The target is a putative quinol monooxygenase from Gammaproteobacteria.

Target sequence: MSIVVNLQSKAKPETTTKLISFIEEKLPAVRGFSGCMQVSICLNRDSGDLLFYEKWSSKEAHEKYLLNIQNNGVMAQLMSYLSDPPTVNYYESLDI

Starting antibody Fv, with its heavy chain (HC) and light chain (LC) each numbered sequentially: VH: DVQLVESGGGLVQPGGSRKLSCSASGFRFSKFEMHWVRQAPEKGLEWVAYINHKGDKKYYADTVKGRFTISRDDPKNTLFLQMTSLRSEDTAMYYCVREWKFVNLGLMDFWGQGTTLTVSS VL: DIVMTQATSSVPVTPGESVSISCRSSKSLVDSDGNNDLYWFLQRPGQSPQLLIYRASTRGSGVPDRFSGSGSGTAFTLTISRLEAEDVGVYYCMQHLEYPYTFGAGTKLELK

Computed backbone of the complex, before any changes:
Amino acid sequence: MSIVVNLQSKAKPETTTKLISFIEEKLPAVRGFSGCMQVSICLNRDSGDLLFYEKWSSKEAHEKYLLNIQNNGVMAQLMSYLSDPPTVNYYESLDI
Amino acid sequence: DVQLVESGGGLVQPGGSRKLSCSASGFRFSKFEMHWVRQAPEKGLEWVAYINHKGDKKYYADTVKGRFTISRDDPKNTLFLQMTSLRSEDTAMYYCVREWKFVNLGLMDFWGQGTTLTVSS
Amino acid sequence: DIVMTQATSSVPVTPGESVSISCRSSKSLVDSDGNNDLYWFLQRPGQSPQLLIYRASTRGSGVPDRFSGSGSGTAFTLTISRLEAEDVGVYYCMQHLEYPYTFGAGTKLELK
Repeated sequence: MSIVVNLQSKAKPETTTKLISFIEEKLPAVRGFSGCMQVSICLNRDSGDLLFYEKWSSKEAHEKYLLNIQNNGVMAQLMSYLSDPPTVNYYESLDI
Repeated sequence: DVQLVESGGGLVQPGGSRKLSCSASGFRFSKFEMHWVRQAPEKGLEWVAYINHKGDKKYYADTVKGRFTISRDDPKNTLFLQMTSLRSEDTAMYYCVREWKFVNLGLMDFWGQGTTLTVSS
Repeated sequence: DIVMTQATSSVPVTPGESVSISCRSSKSLVDSDGNNDLYWFLQRPGQSPQLLIYRASTRGSGVPDRFSGSGSGTAFTLTISRLEAEDVGVYYCMQHLEYPYTFGAGTKLELK
């Protein structure tokens, strides 16, 4: 029933440290959001490739979280640290 | 640095055709939604056309629908506006505009310098 | 189509003062998520437009904090504190709620 969320973008090199601090500050809120099961943050420091690997109870639960951070300004601040618009892909967890 | 450079304007007779180009650099063009916006002499801004980053969704202002076609060539980092059946009211500076779009948040955050189209006898 | 109205076409200004520019829409710009889809752009003389404010109150990247946006629903205000000479030009509001996107007619700030 759970889904995996793969959110990918690219960190601006000049503000990577601020981005990491910002994410660290906001992580308790996303991890406590209804339906969030796991959030892991991965960064390739050579390329700036950024990955949010997440597990949620449903696609709808993750979409509600995205709306919440759009409404409270967290999305805008996050995007200020990114070179690319993020991409979001949803995967079904296979029992194998 | 981000750049958008429009070209292909100039003088065209009514009823004629013209293809505008917009060359992008300094960012990953294929990740961005794109627009054309025009500004007639001594007038305000008018949105003209939109194409999503995949190129499979396009929208047009009613004033140009059926006459203008937006397209993109991502390997060449180029946006196009093919215009046909041109009228004097199409005379304007045409701007290429990128949109940073994620979920429902869209930012028309960078505009090119523009290219002038004049439709006159 | 949503009509965007900027009632004031021109405002004479002096550097250092604060100035406000109004914009009204014919329909509420609140989207299904509760956001006001209202943008502000500045077009300096001889230049293309640049983004100042999105979602009524959020500054674009690199925009000085002397620019602020406020308002909701159908009535919006752009405020420029401690105006600088480089802030002259034409200010446009735009709705981003629904196609076709539409702009106000513009408000020109010019030095006295």

Every structure and binding effect described here is a computational prediction, not a measurement.

The first trial changes HC Lys31 to Met and HC Phe102 to Leu in the starting design, which serves as the reference. HC Lys31 only grazes the target's Pro85 and Thr87, while HC Phe102, in CDR-H3, lies against the target's Leu66, Met75, Met79, Pro86 and Val88. The takeaway for this pair is that predicted binding deteriorates. The variant has no reliable placement on the target. Leucine may be too small for this broad hydrophobic patch, though either substitution could be responsible.

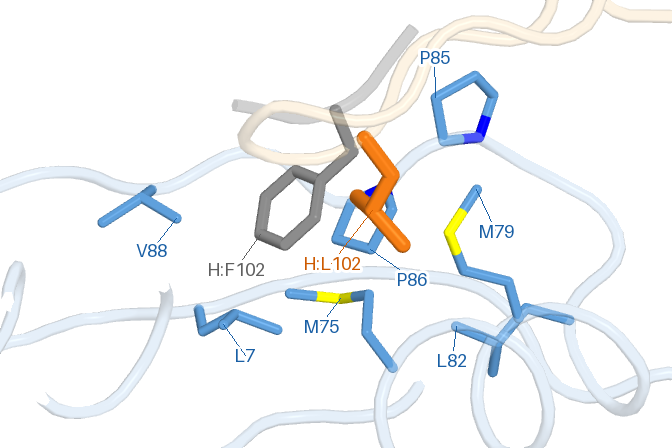
HC Phe102 to Leu, laid onto the earlier pose near Met75, Met79, Pro86 and Val88, with the old side chain gray, the new one orange and target residues blue. Throughout, dashed lines are the polar contacts of just the one model drawn; some don't hold up in repeat predictions, and the text doesn't count them.

Trial 2 changes HC Phe32 to Tyr, HC Trp100 to Thr and HC Phe102 to Ile. HC Phe32 rests on the target's Pro85, HC Trp100 covers Met79 and the loop from Leu82 to Pro85, and HC Phe102 occupies the hydrophobic patch. Computed against the reference, the outcome is strongly negative for binding. No dependable pose emerges. Replacing two large rings with short, branched side chains probably removes much of the buried surface.

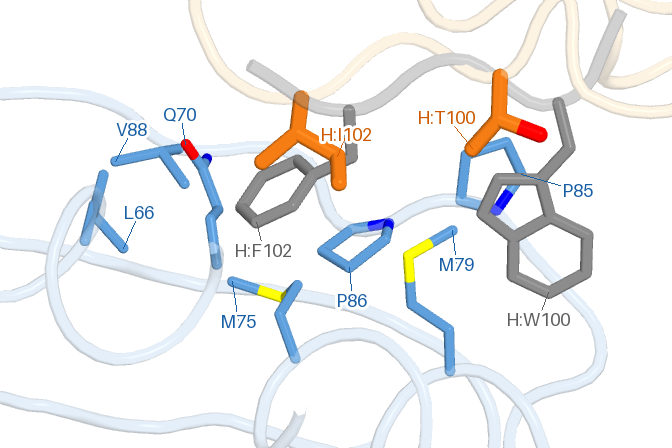
HC Phe102 to Ile and HC Trp100 to Thr, near the target's Met75, Met79, Pro85 and Pro86.

Trial 3 pairs HC Phe102 to Gly with LC Asp33 to Glu. The former sits in the hydrophobic patch, and LC Asp33 touches the target's Leu67 and makes a backbone hydrogen bond to Asn71. It seems that these substitutions are highly unfavorable to predicted binding. The geometry of the complex is left uncertain. Glycine offers no side chain to fill the patch, a likelier cause than the lengthened acid.

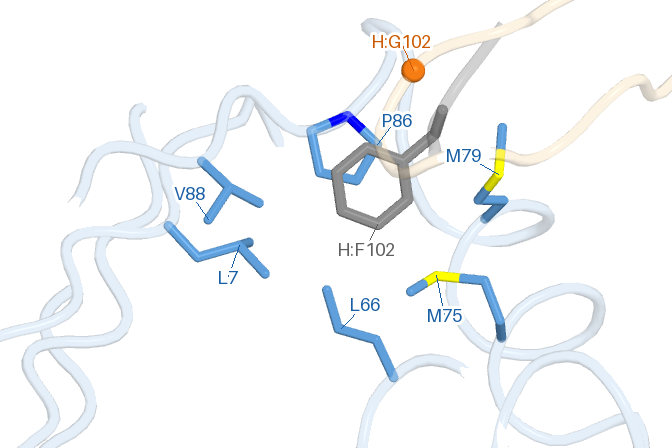
HC Phe102 to Gly, near the target's Leu66, Met75, Met79 and Val88.

Trial 4 changes HC Trp100 to Glu and LC Tyr54 to Asn. The tryptophan spans the target's Met79 and the adjoining loop, and the tyrosine, a framework residue, meets Ala76. With both substitutions, the modelled complex seems more loosely bound. It cannot be positioned with confidence. Two aromatic contacts are given up, and glutamate would plausibly bring an unwelcome negative charge close to the target's Asp84.

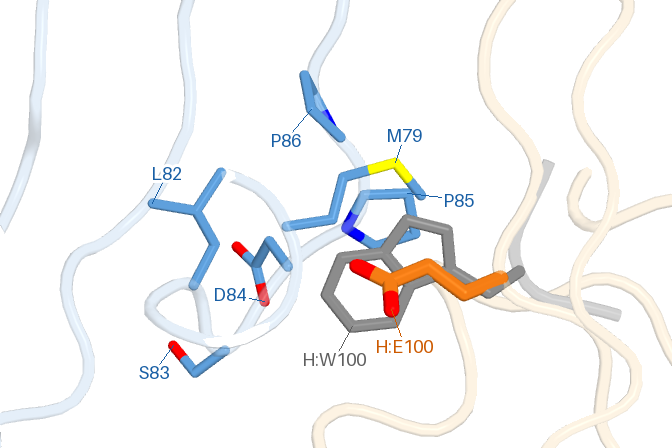
HC Trp100 to Glu, near the target's Met79 and the Leu82 to Pro86 loop.

Trial 5 combines HC Phe32 to Arg with LC Arg55 to Trp. The phenylalanine leans on the target's Pro85, and the arginine just brushes Gln70. The takeaway here is that predicted binding worsens. Again there is no trustworthy pose. Aromatic faces suit proline rings, so a flexible, charged replacement may be a poor partner, but the bulky tryptophan could also contribute.

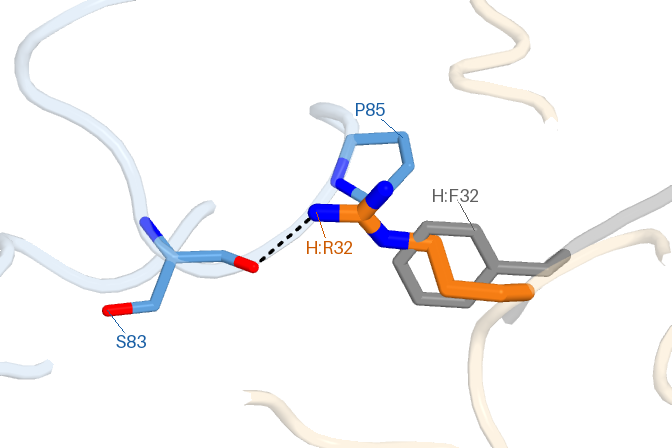
HC Phe32 to Arg, near the target's Ser83 and Pro85.

Trial 6 changes HC Arg28 to Asn and LC Arg55 to Asp. HC Arg28 forms a salt bridge with the target's Asp84 but also lies against the like-charged Lys10, while LC Arg55 skims Gln70. Computed against the reference, the outcome is essentially flat for binding. HC Asn28 keeps only faint contact with Asp84, as does LC Asp55 with Gln70. Losing the salt bridge may be offset by relief of the repulsion from Lys10.

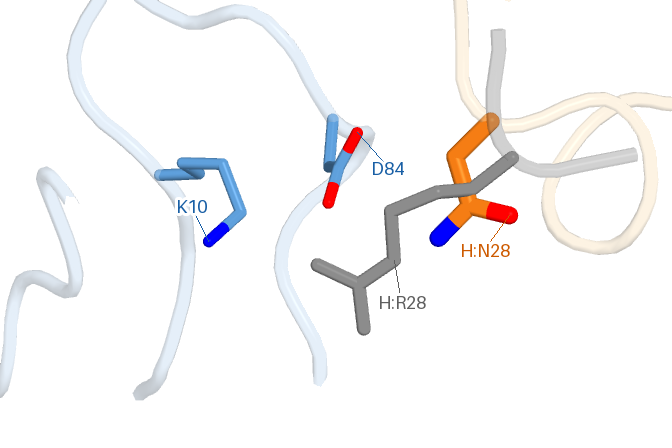
HC Arg28 to Asn, near the target's Lys10 and Asp84.

Trial 7 makes two substitutions in CDR-L1, LC Asp33 to Lys and LC Asn35 to Phe. Both original residues hydrogen-bond to the target's Asn71, and the aspartate also touches Leu67. It seems that this pair is favorable to predicted binding, and the variant becomes the reference. Both hydrogen bonds disappear, but LC Lys33 still meets Leu67, and LC Phe35 spreads across Leu67, Gln70 and Asn71. Covering this helical face probably repays more than the exposed hydrogen bonds did, although neither substitution is tested alone.

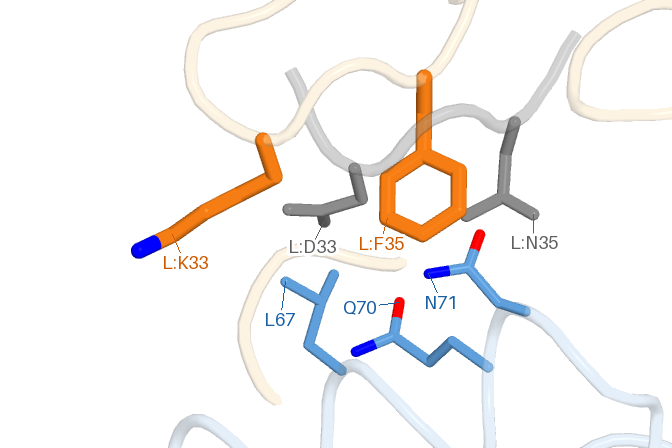
LC Asn35 to Phe and LC Asp33 to Lys, near the target's Leu67, Gln70 and Asn71.

Trial 8 changes HC Asp56 to Asn and LC Thr58 to Val, neither of which has lasting contact with the target. With these substitutions, the modelled complex seems less tightly bound. HC Asn56 stays clear, and LC Val58 lightly touches the target's Gln70, Gly73 and Ala76. Such marginal contacts do not explain the loss.

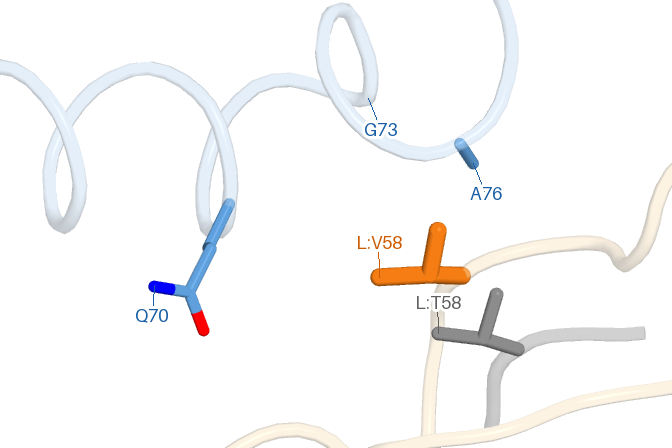
LC Thr58 to Val, near the target's Gln70, Gly73 and Ala76.

Trial 9 changes HC Val103 to Gln and HC Gly106 to Leu. In the reference, the valine grazes the target's Leu66 and the glycine makes no regular contact. The takeaway for this pair is that predicted binding holds steady. HC Gln103 settles against Leu66, HC Trp100 reaches Pro86, and HC Leu106 stays off the target. The extra contact evidently adds little, perhaps because a polar amide is an indifferent partner for leucine.

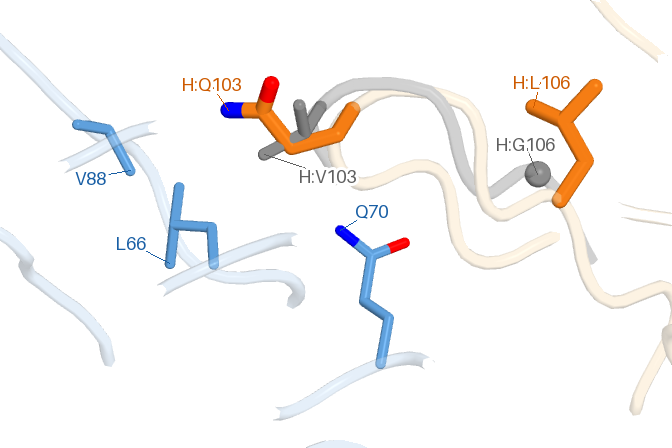
HC Val103 to Gln and HC Gly106 to Leu, with the target's Leu66, Gln70 and Val88.

Trial 10 pairs HC Phe32 to Ser with LC Tyr54 to Trp. The phenylalanine rests on the target's Pro85, while the tyrosine now only brushes Ala76. Computed against the reference, the outcome is sharply negative for binding. HC Ser32 loses touch with the target, and LC Phe35 leaves Gln70. Several contacts appear, including LC Trp54 against Ala76, HC Lys31 against Pro85, HC Phe102 against Leu7, and a backbone hydrogen bond between HC Arg28 and Ser83. These apparently cannot replace the ring on Pro85, though the larger tryptophan may itself disturb the fit.

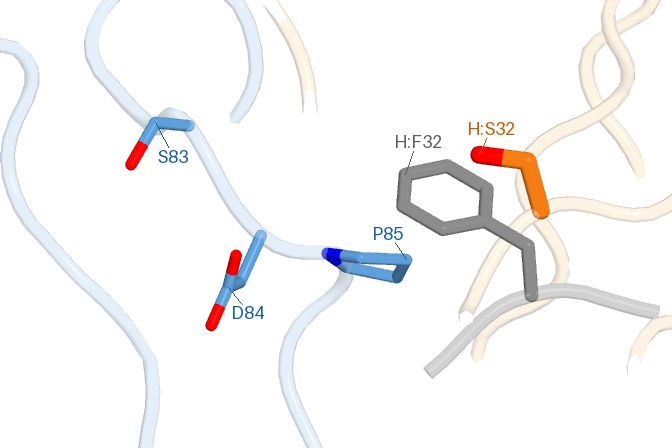
HC Phe32 to Ser, near the target's Ser83, Asp84 and Pro85.

Trial 11 changes HC Val103 to Gln, HC Leu105 to Phe and LC Thr58 to Val. HC Val103 skims the target's Leu66, HC Leu105 contacts Met79, and LC Thr58 stands clear. It seems that this combination is unfavorable to predicted binding. HC Gln103 grazes Leu66 and Val88, HC Phe105 keeps the Met79 contact, and LC Val58 remains apart. The contacts change too little to show which substitution is costly.

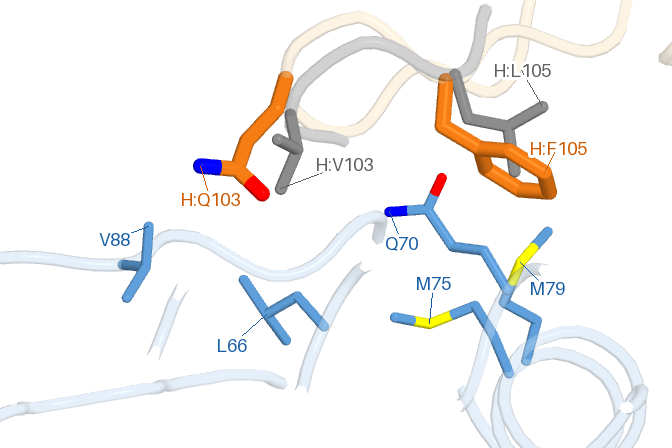
HC Leu105 to Phe and HC Val103 to Gln, near the target's Leu66, Met75, Met79 and Val88.

Trial 12 changes HC Phe32 to Tyr, HC Phe102 to Gly and LC Arg55 to Lys. The phenylalanines cover the target's Pro85 and the hydrophobic patch, respectively, and in this reference the arginine hydrogen-bonds to Gln70. With all three substitutions, the modelled complex seems far more loosely bound. No credible pose is found. As in trial 3, emptying the patch is the likeliest cause, since the other changes are conservative.

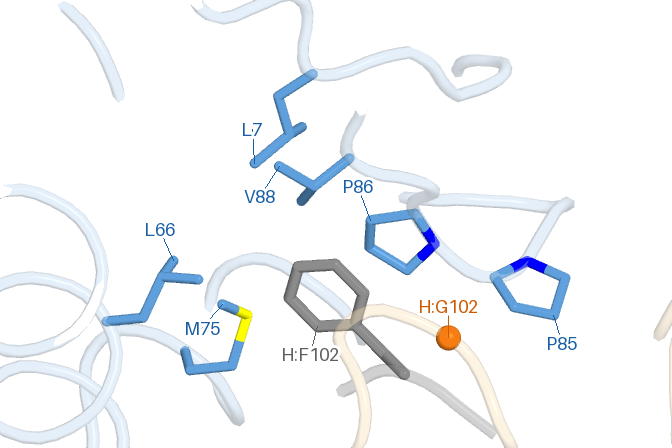
HC Phe102 to Gly, near the target's Leu66, Met75, Pro86 and Val88.

Trial 13 combines HC Leu105 to Phe, HC Gly106 to Leu and LC His96 to Tyr. Of the original residues, only HC Leu105 consistently meets the target, at Met79. The takeaway for this trio is that predicted binding improves greatly, and it becomes the reference. HC Phe105 lies against both Met75 and Met79, whose sulfur-bearing side chains suit aromatic rings. HC Phe102 extends to Leu7, and HC Lys31 meets Asp84. HC Leu106 and LC Tyr96 stay off the target but may brace CDR-H3. Because HC Phe105 and HC Leu106 each appeared earlier in variants that gained nothing, the credit belongs to the combination.

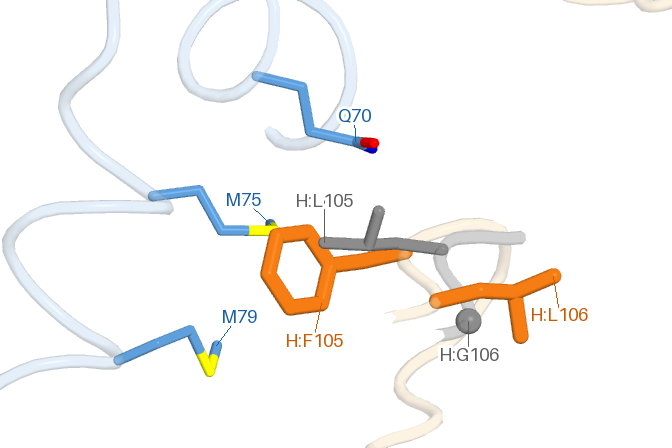
HC Leu105 to Phe and HC Gly106 to Leu, with the target's Gln70, Met75 and Met79.

Trial 14 changes HC Arg28 to Ser, LC Phe35 to Tyr and LC Arg55 to Tyr. HC Arg28 pairs with the target's Asp84 beside Lys10, LC Phe35 covers Leu67, Gln70 and Asn71, and LC Arg55 hydrogen-bonds to Gln70. Computed against the reference, the outcome is heavily negative for binding. HC Ser28 hydrogen-bonds to Asp84, and LC Tyr35 gains hydrogen bonds to Asn71 but leaves Leu67. Both LC Tyr55 and the unchanged HC Asn104 lack the earlier hydrogen bonds to Gln70. The new polar contacts probably fail to repay the lost packing, salt bridge and hold on Gln70.

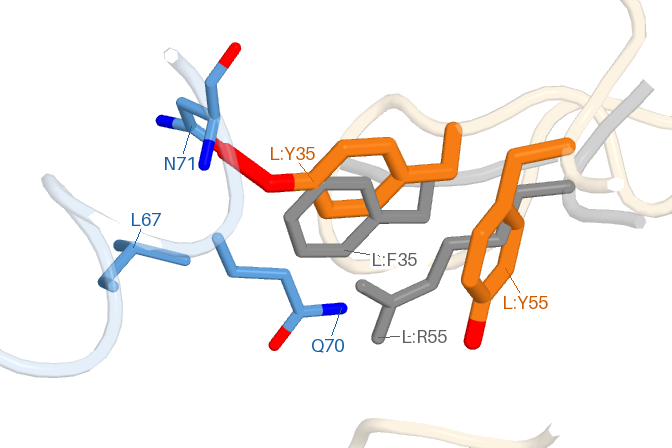
LC Phe35 to Tyr and LC Arg55 to Tyr, near the target's Leu67, Gln70 and Asn71.

Trial 15 changes HC Glu99 to Met, HC Val103 to Gln and LC Thr58 to Val. Only the original valine has regular target contact, now lying against Leu66. It seems that this set is inconsequential for predicted binding. HC Met99 stays clear, HC Gln103 merely brushes Leu66, Gln70 and Val88, and LC Val58 meets Asn71. HC Arg28 gains contact with Ser83 and Asp84, while HC Lys31 leaves Asp84, HC Trp100 leaves Ser83 and HC Phe102 leaves Leu7. The gains and losses may simply cancel.

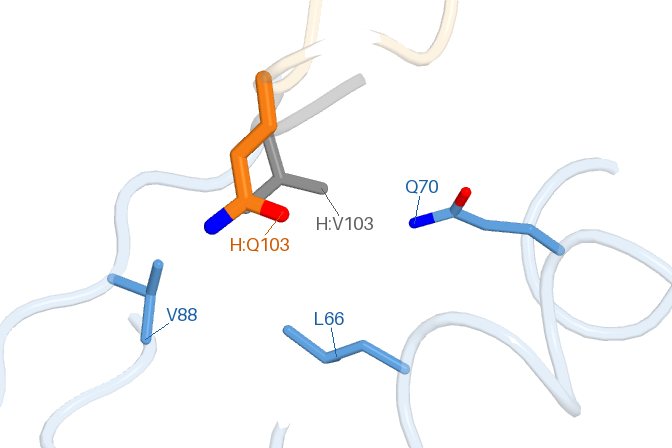
HC Val103 to Gln, near the target's Leu66, Gln70 and Val88.

Trial 16 changes HC Arg28 to Ser, HC Phe102 to Leu and LC Phe35 to Ala. These residues engage the target's Lys10 and Asp84, the hydrophobic patch, and the helical face around Leu67, respectively. With these substitutions, the modelled complex seems much more loosely bound. The binder shifts, HC Leu102 retains only Met75 and Pro86, LC Ala35 falls out of contact, and HC Asn104 loses its hydrogen bond to Gln70. HC Ser28 hydrogen-bonds to Ser83 and Asp84, but shrinking two aromatic anchors probably outweighs this.

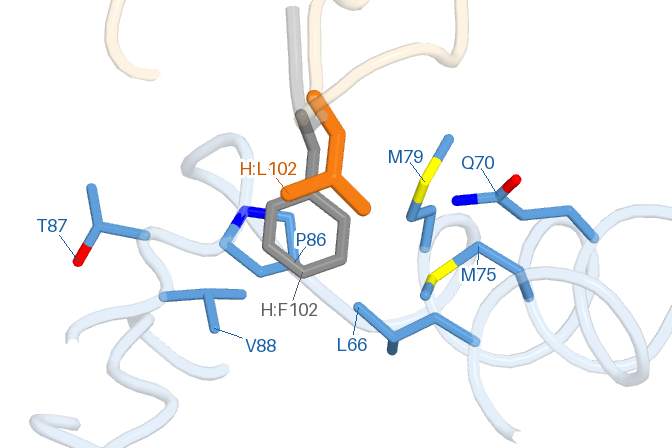
HC Phe102 to Leu, near the target's Leu66, Met75, Met79, Pro86 and Val88.

Trial 17 changes HC Val103 to Gln and LC Thr58 to Val. The valine sits against the target's Leu66, and the threonine is out of contact. The takeaway for this pair is that predicted binding deteriorates. HC Gln103 only grazes Leu66 and Val88, LC Val58 skims Gln70 and Gly73, and HC Trp100 loses Ser83. Looser packing may be responsible, and the same pair could account for the loss in trial 11. Comparison with trial 15 suggests that HC Met99 offsets the cost, though it makes no direct contact.

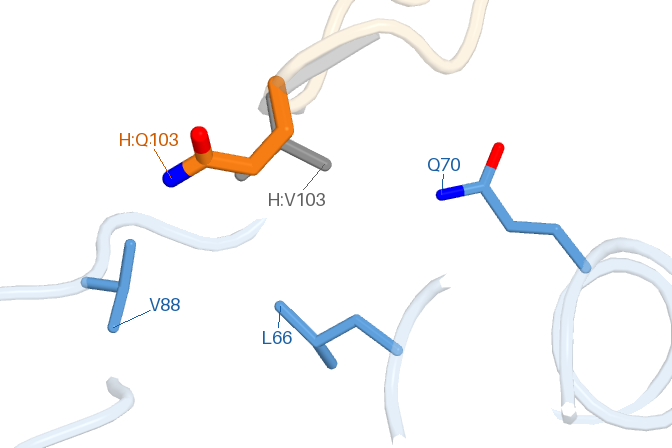
HC Val103 to Gln, with the target's Leu66, Gln70 and Val88.

The best design overall comes from trial 13 and carries LC Lys33, LC Phe35, LC Tyr96, HC Phe105 and HC Leu106. It is predicted to bind far better than the starting design, with a confidently modelled interface.

Final sequence: VH: DVQLVESGGGLVQPGGSRKLSCSASGFRFSKFEMHWVRQAPEKGLEWVAYINHKGDKKYYADTVKGRFTISRDDPKNTLFLQMTSLRSEDTAMYYCVREWKFVNFLLMDFWGQGTTLTVSS VL: DIVMTQATSSVPVTPGESVSISCRSSKSLVDSKGFNDLYWFLQRPGQSPQLLIYRASTRGSGVPDRFSGSGSGTAFTLTISRLEAEDVGVYYCMQYLEYPYTFGAGTKLELK

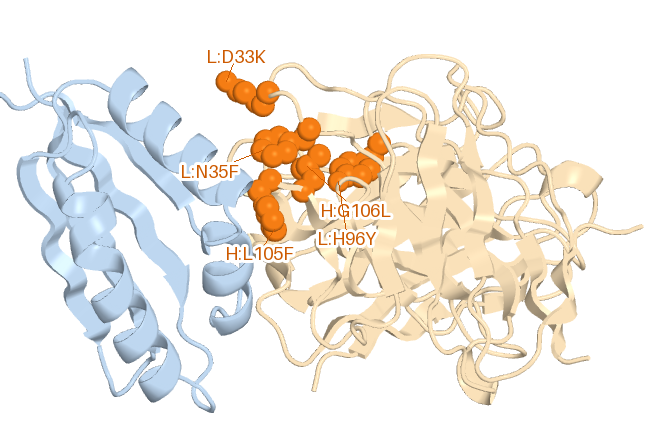
The whole final complex, with the target pale blue, the binder pale orange and side chains that differ from the start shown as orange spheres.

Against this target, the predictions favor broad aromatic coverage. HC Phe102 fills the patch formed by Leu7, Leu66, Met75, Met79, Pro86 and Val88, flanked by HC Phe105 on the two methionines and the small, nonpolar HC Val103 on Leu66. HC Trp100 and HC Phe32 cover the loop around Asp84 and Pro85, and LC Phe35 covers the helix at Leu67, Gln70 and Asn71. Polar partners complete the interface, with HC Asn104 and LC Arg55 hydrogen-bonding to Gln70, and HC Arg28 forming a salt bridge to Asp84 that appeared dispensable in the starting design.

The predictions disfavor smaller or more polar replacements for the rings at HC positions 32, 100 and 102, and trading the packing of LC Phe35 for hydrogen bonds. Extra glancing contacts, such as those from HC Gln103 or LC Val58, bring no predicted gain. Since every trial changes several residues, these preferences are best supported where a pattern recurs, as it does for HC Phe102.